A helical minibinder against the sporulation protein YqfC

We start from a 68-residue minibinder that lays two helices against YqfC, a sporulation protein from Clostridiaceae. Every structure and outcome here comes from computer prediction, and none from a laboratory measurement.

The target sequence, possibly a single domain of the protein, is MANKFDIPREAIEKIPKITIIGDEELTIENHGGILSFTDNEIRVKTCLGKMILKGRNFEIAYLSETTITVSGVFISFNLERRGDVDE

The starting binder is SVEEILEQMRAMIREIARLARRLADLLEEGDEENEEEIEETIRSIPALSRQFGRFYRRNERRLRRRQQ

A model of the two together, with the target as the first chain:
């Protein structure tokens, strides 16, 4: 049971806004939390599904309840849509 | 500001805590299907902790002045 200090991230209805500056900085607004984080791969939950970032030397430049900014060298990103077939 | 620094530290710690709780749950389940997620989570916790430590070191002087 979640207490009143733990707001479920799954209740976020806003779509994520992704901003990429060159190949060195990426911001996700309205994220639902970090699923995994390594120096070369980051997985972030969103209401649309999982955002998967691949690259090198990843660092968190900014983090809040709704926004994450990652710096590093970006190689690719994918969105794994939630519930399209396997609802 | 110091308040903004503390807010970012809190957000980082919340993410680390959530992953630690998830890892404990995965280990209790013991399903072989979870082995990949367990490995990812095990690697993620120290990586985020290093980011927290780096953030703290960047802001240490401002945080110490607040205590004075």
């Amino acid at each position: 049971m979640a207490n009143k200090f733990d707001i479920p991230r799954e209740a976020i209805e806003k779509i994520p806004k992704i901003t990429i500056i060159g190949d060195e900085e990426l911001t996700i607004e309205n994220h639902g939390g970090i699923l995994s984080f390594t120096d070369n791969e980051i997985r972030v939950k969103t209401c649309l599904g999982k955002m998967i970032l691949k690259g090198r030397n990843f660092e968190i430049a900014y983090l809040s309840e709704t926004t994450i900014t990652v710096s590093g060298v970006f190689i690719s990103f994918n969105l794994e849509r939630r519930g399209d077939v396997d609802e | 500001s110091v308040e903004e620094i503390l807010e970012q530290m809190r957000a980082m710690i919340r993410e680390i805590a959530r992953l630690a709780r998830r890892l404990a749950d995965l280990l209790e389940e013991g399903d072989e299907e979870n082995e990949e997620e367990i490995e990812e989570t095990i690697r993620s916790i120290p990586a985020l902790s290093r980011q927290f430590g780096r953030f703290y070191r960047r802001n240490e002087r401002r945080l110490r002045r607040r205590q004075q």

Along helix 1, binder Q8, A11 and M12 cover target I60, Y62, L63 and S64, and R14 pairs with target E65. Further on, E15 and R18 hydrogen-bond to the backbone of target I34, in a loop, while L19 rests against target L35. Along helix 2, binder S44, A47, L48 and Q51 surround target F37, a strand residue. S44 hydrogen-bonds to the backbone of target F37, and Q51 to that of target I60. Binder E40 and R54 form salt bridges with target R43 and E59, respectively.

Every substitution is in the binder. Each mutant is built on, and compared with, the best design so far, which we call the template.

(1) R10->N/E15->T/R54->Y leaves predicted binding about where it was. Position 10 has no lasting contact with the target either way. T15 still touches target I34 but loses the backbone hydrogen bond, Y54 gives up the salt bridge to target E59, and binder L48 slips off I34. These interactions seem dispensable here, unless the changes offset one another. We keep the starting template.

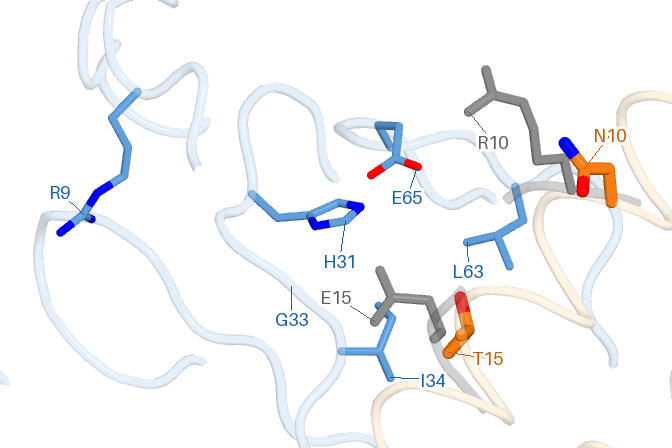
E15->T and R10->N near target G33, I34, L63 and E65, with old side chains in gray, new ones in orange and target residues in blue. These views use one predicted model apiece and draw its polar contacts as dashes; the text goes by what most predictions agree on, which may be fewer bonds.

(2) E15->D/S44->Y/L48->F is strongly disfavored by the calculation and is dropped. The mutant cannot be placed reliably on the target, so we have no new contacts to read. Crowding is plausible, since two large rings replace the residues beside target F37, but no single substitution can be blamed.

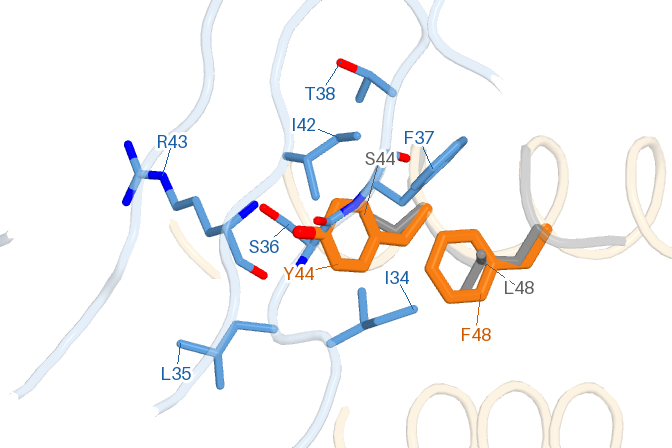
S44->Y and L48->F, overlaid on the template's pose, with target I34, L35, S36, F37 and T38.

(3) With Q51->K alone, the predicted effect is strongly negative, and the template stands. The helix 2 glutamine lies against target F37 and E59 and hydrogen-bonds to the backbone of I60; with lysine, the binding pose is uncertain. A positive charge near E59 might look attractive, but lysine is longer and cannot accept a hydrogen bond, which may make it a poor fit here.

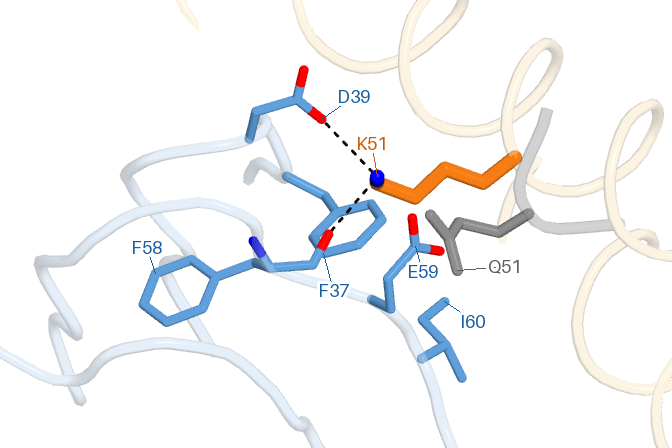
Q51->K with target F37, F58, E59 and I60.

(4) The A47->D mutant is predicted to bind more weakly, so alanine stays. Aspartate keeps the contact with target F37 and adds one with T38, so lost contacts are not the explanation. The likelier cost is putting a carboxylate, which prefers water, against an aromatic ring.

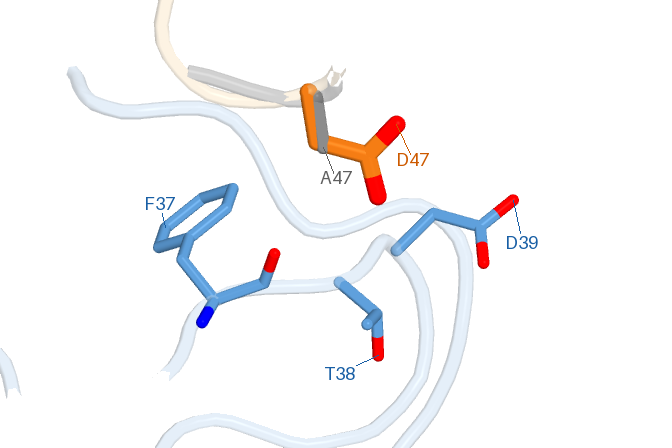
A47->D with target F37, T38 and D39.

(5) L19->N/L48->I/R54->F is computed to be highly unfavorable, and we set it aside. No dependable pose emerges. The mutant swaps a nonpolar contact with target L35 for a polar amide, reshapes the side chain against target I34 and F37, and removes the charge that pairs with E59. The first mutant tolerates losing that charge, which casts more suspicion on the leucine substitutions.

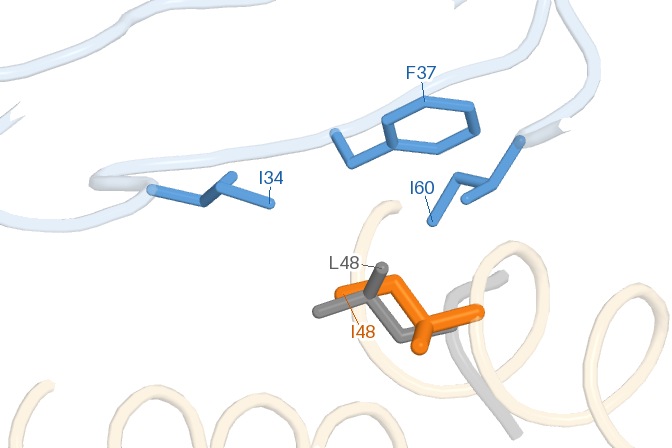
L48->I with target I34, F37 and I60.

(6) For S44->T/A47->G/Q51->V, the predicted effect is negative, and the template is unchanged. All three positions border target F37, and the mutant's placement is unresolved. Threonine retains a hydroxyl, but glycine removes a methyl group and tends to loosen helices, and valine's side chain cannot hydrogen-bond to target I60. We cannot separate their contributions.

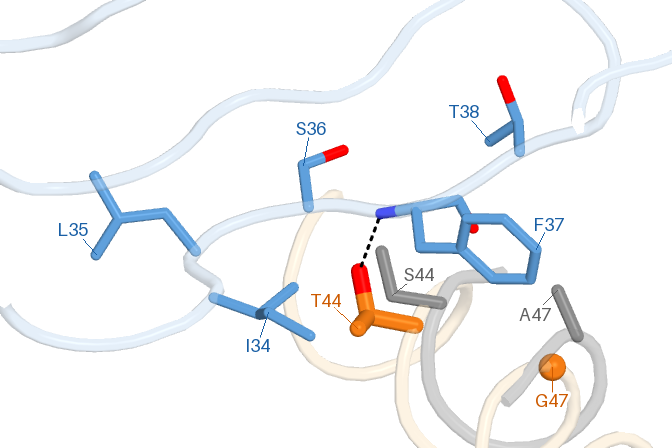
S44->T and A47->G with target L35, S36, F37 and T38.

(7) L19->F is predicted to bind more tightly and becomes the template. Where the helix 1 leucine touches only target L35, the ring spreads across I34, L35 and S36, and that broader nonpolar cover probably explains the gain. Elsewhere, binder Q8 gains a hydrogen bond to the backbone of target L63, and binder R50 a salt bridge to target D39. Binder E15 loses its hydrogen bond to I34, and L48 its contact with that residue.

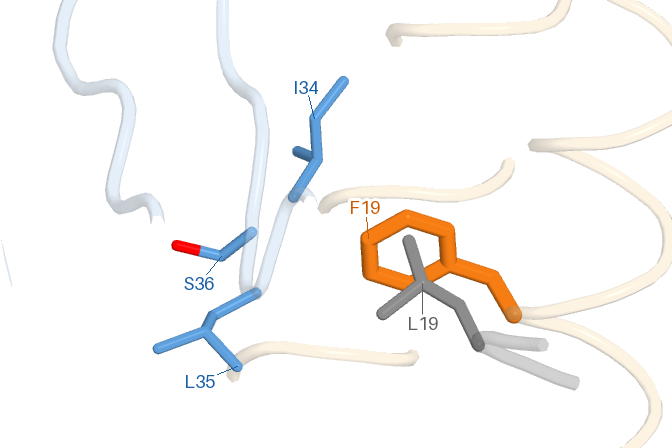
L19->F with target I34, L35 and S36.

(8) A11->S makes no appreciable difference to the prediction, and we retain alanine. Both small side chains sit against target L63, and serine adds a hydrogen bond to its backbone. The new bond may only repay the cost of taking a hydroxyl out of water.

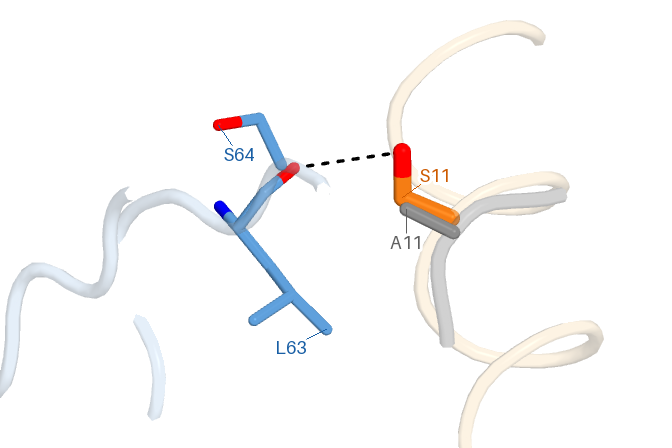
A11->S with target L63 and S64.

(9) The calculation heavily disfavors A11->G/F19->Y/E40->H, which goes no further. Glycine removes the methyl group against target L63, tyrosine adds a hydroxyl to the ring covering target I34 through S36, and histidine removes the negative charge paired with target R43. Without a trustworthy pose, this mutant alone cannot tell us which matters.

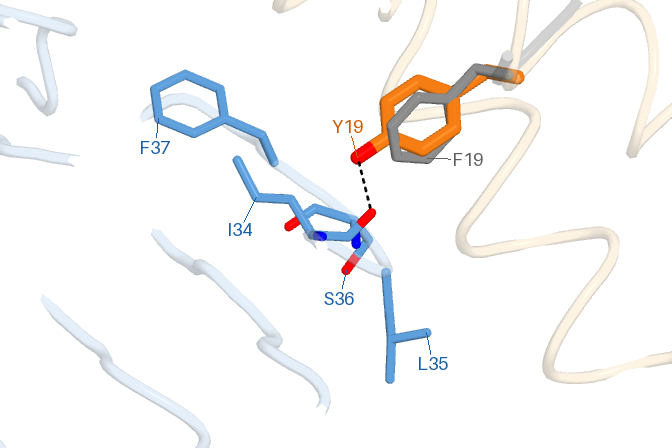
F19->Y with target I34, L35, S36 and F37.

(10) R43->K is computed to be neutral, so the template keeps arginine. This is the binder's own R43, in helix 2, and it only grazes target F37 and T38. Lysine does the same with the same charge, as we might expect of a conservative change at the rim.

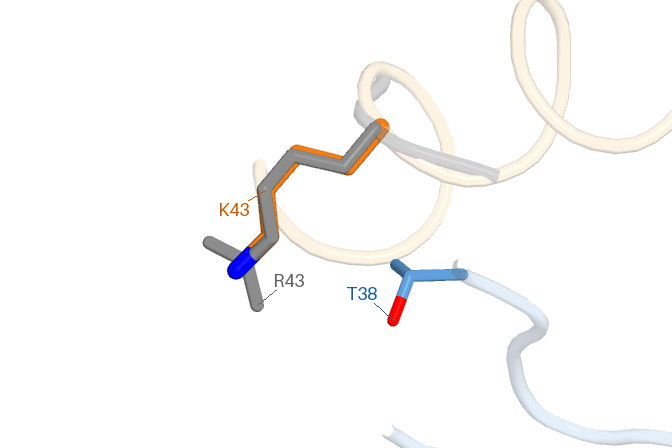
Binder R43->K with target T38.

(11) F19->Y, now by itself, is predicted to bind much more weakly, and phenylalanine stays. Tyrosine hydrogen-bonds to the backbone of target I34, L35 and S36, yet it no longer nestles against I34. Satisfying the hydroxyl may displace the ring, or cost more in lost water than the bonds return. This substitution could by itself account for the ninth mutant's result.

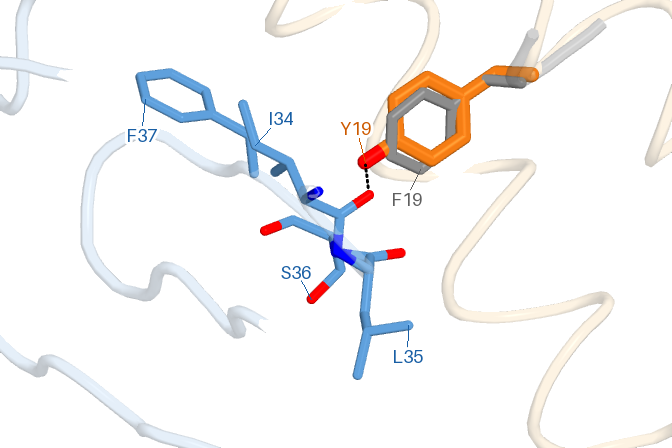
F19->Y alone with target I34, L35, S36 and F37.

(12) Q8->T is favored by the calculation and gives us a new template. Threonine preserves the contact with target Y62 and the hydrogen bond to the L63 backbone, and now also leans against L63. Binder E4 and E7 come into contact with Y62, with E7 hydrogen-bonding to it. The shorter, branched side chain may let the start of helix 1 settle closer to this strand.

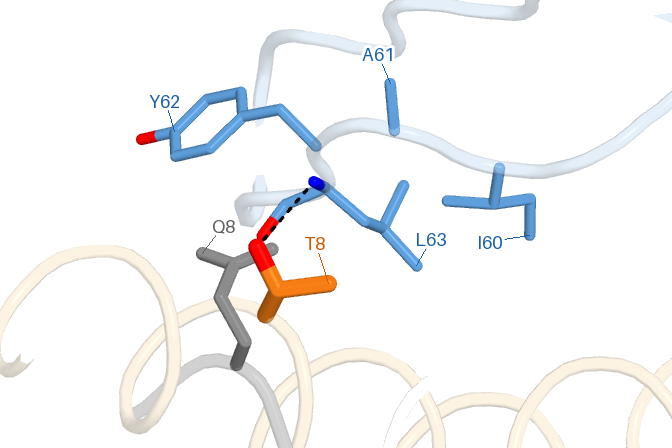
Q8->T with target I60, A61, Y62 and L63.

(13) S44->H has a large negative predicted effect and is not kept. Serine hydrogen-bonds to the backbone of target F37, whereas histidine merely touches S36. Binder A47 also loses contact with F37, although binder R58 gains some with target E59. The ring appears too bulky for this close approach to the strand, which would also fit the second mutant, with tyrosine here.

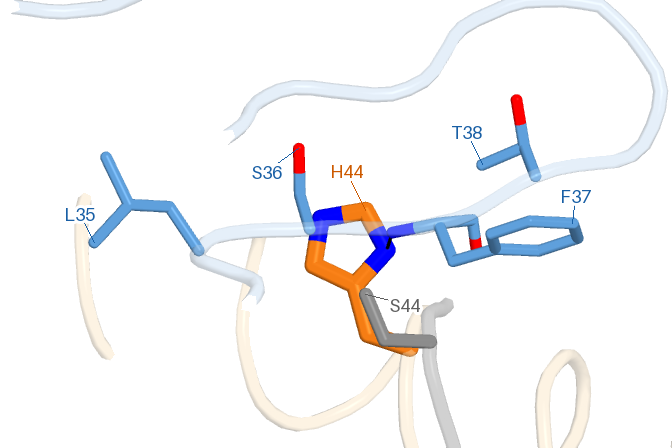
S44->H with target L35, S36, F37 and T38.

(14) T8->S/R18->Q/R58->Y is computed to be unfavorable, and the template holds. S8 keeps the hydrogen bond to the target L63 backbone but, lacking the methyl group, loses its close fit against Y62 and L63. Q18 loses the bond to the target I34 backbone, and Y58 loses both the salt bridge to target E59 and the bond to the I60 backbone. Binder M12 gains contact with L63, apparently too little to compensate. Any of these losses could contribute.

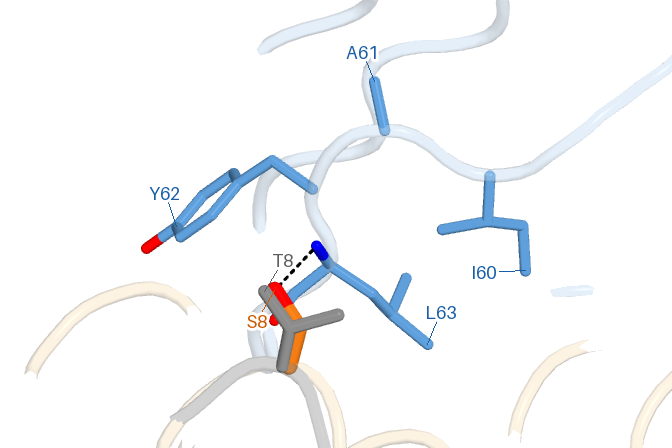
T8->S with target I60, A61, Y62 and L63.

(15) With E15->D, predicted binding is essentially unchanged, and glutamate remains. The shorter aspartate trades contact with target I34 for a faint brush with I34 and L63, while binder R14 gains contact with target E65. Position 15 seems permissive. That points toward the two rings as the trouble in the second mutant, although its template is different.

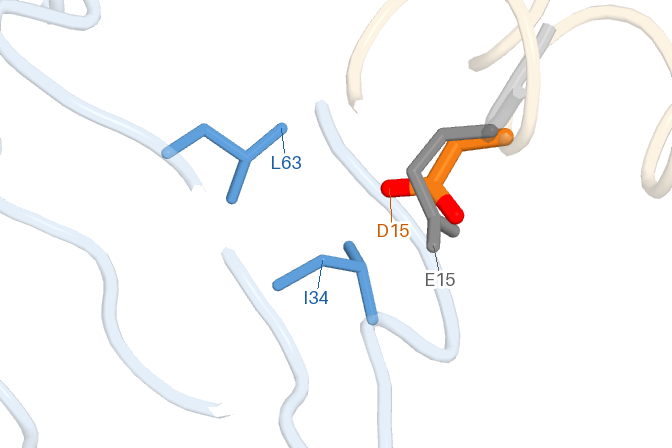
E15->D with target I34 and L63.

(16) R43->I is neither favored nor disfavored by the calculation, and we leave it behind. Isoleucine makes real contact with target T38, which the binder's arginine only skims. Since lysine is also neutral, neither charge nor a little extra contact seems to count for much here.

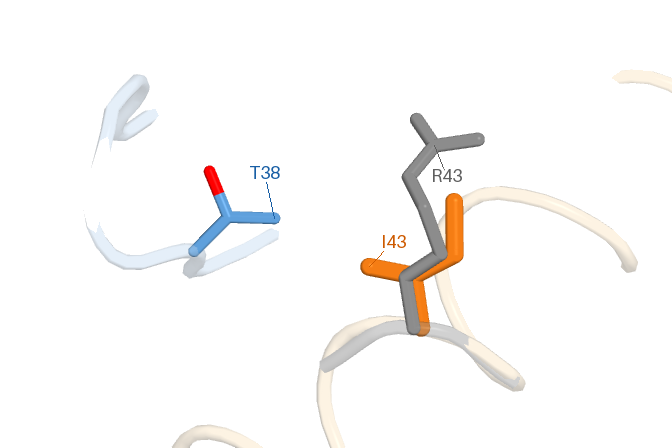
Binder R43->I with target T38.

(17) The L48->K mutant is predicted to bind far more weakly, so leucine is retained. Leucine lies against target F37, and with lysine the binder has no well-defined position. Burying a charge at this nonpolar spot is the probable cost. Phenylalanine and isoleucine here also appear in strongly disfavored mutants, so shape may matter too, but neither is tested alone.

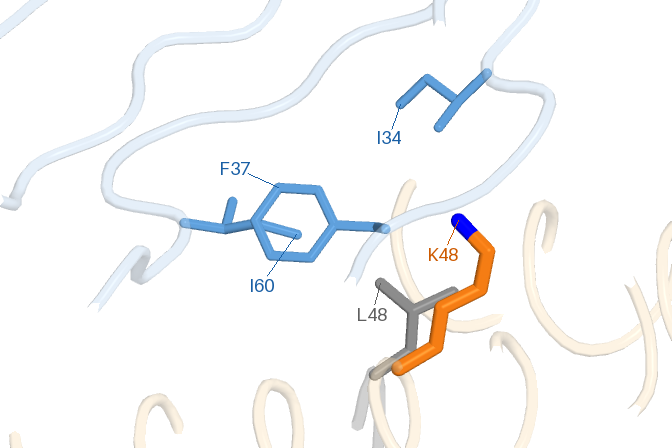
L48->K with target I34, F37 and I60.

(18) For S44->T/Q51->S/R66->A, the predicted effect is positive, and the mutant becomes the template. T44 keeps the hydrogen bond to the target F37 backbone and adds close contact with S36 and F37. S51 still touches F37 and bonds to the I60 backbone; it gives up glutamine's bond to the target F58 backbone and its snug contact with E59 and I60, but hydrogen-bonds to E59. Position 66 makes no lasting contact before or after. Binder R54 now lies against E59, while R58 loses its salt bridge there, and A11 and E15 leave target S64 and I34, respectively. Small hydroxyl side chains may seat helix 2 well, though none of the three substitutions is isolated. T44 also occurs in the sixth mutant, suggesting that G47 or V51 is the problem there.

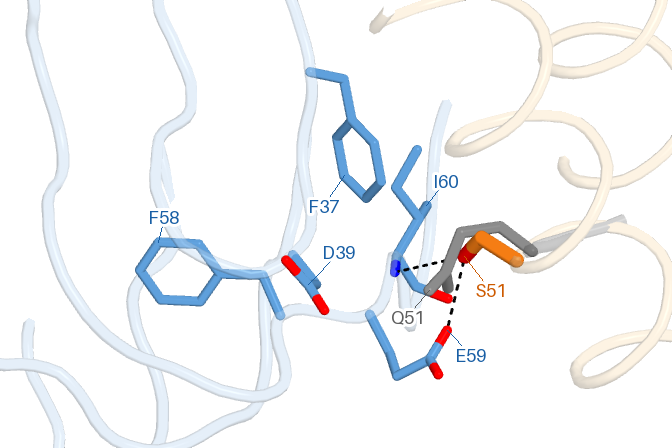
Q51->S with target F37, F58, E59 and I60.

This last template is the best design overall. It carries Q8->T/L19->F/S44->T/Q51->S/R66->A, has a confidently modelled interface, and is predicted to bind much more tightly than the starting design.

Its sequence is SVEEILETMRAMIREIARFARRLADLLEEGDEENEEEIEETIRTIPALSRSFGRFYRRNERRLRRAQQ

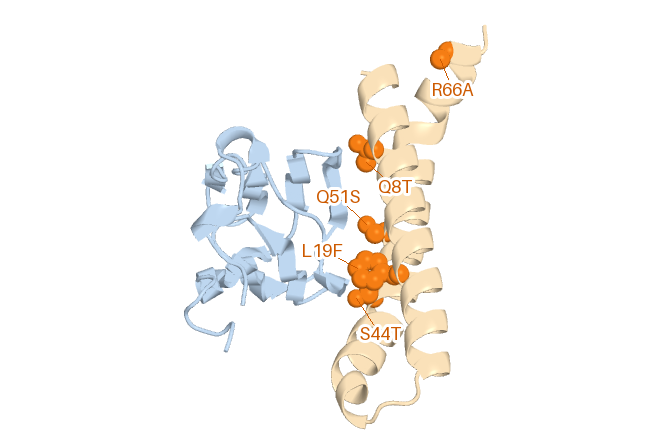
The final complex, with the target in pale blue, the binder in pale orange and the side chains that differ from the start as orange spheres.

So what does this target want? On helix 1, the predictions favor phenylalanine at binder position 19, over target I34 and L35, and threonine at position 8, which combines nonpolar contact with a backbone hydrogen bond at target Y62 and L63. Each is supported by a single substitution. Binder E4 and E7 add contact with Y62, a small residue at 11 sits against L63, and M12 covers target I60.

On helix 2, the predictions favor a compact, uncharged surface around target F37: alanine at 47, leucine at 48, and side chains at 44 and 51 that hydrogen-bond to the backbone of F37 and I60. Threonine and serine fill those roles in the best design, though their advantage is seen only in combination with R66->A. Binder R18 and R58 supply further backbone hydrogen bonds, and R54 pairs with target E59, but their individual worth is unresolved. Binder positions 15 and 43 look tolerant.

The predictions argue against charge at binder positions 47, 48 and 51, a bulky ring at 44, and a hydroxyl on the ring at 19. At positions 11 and 19, extra hydrogen bonds bring no computed gain, so a polar group appears to help only where it also preserves the fit.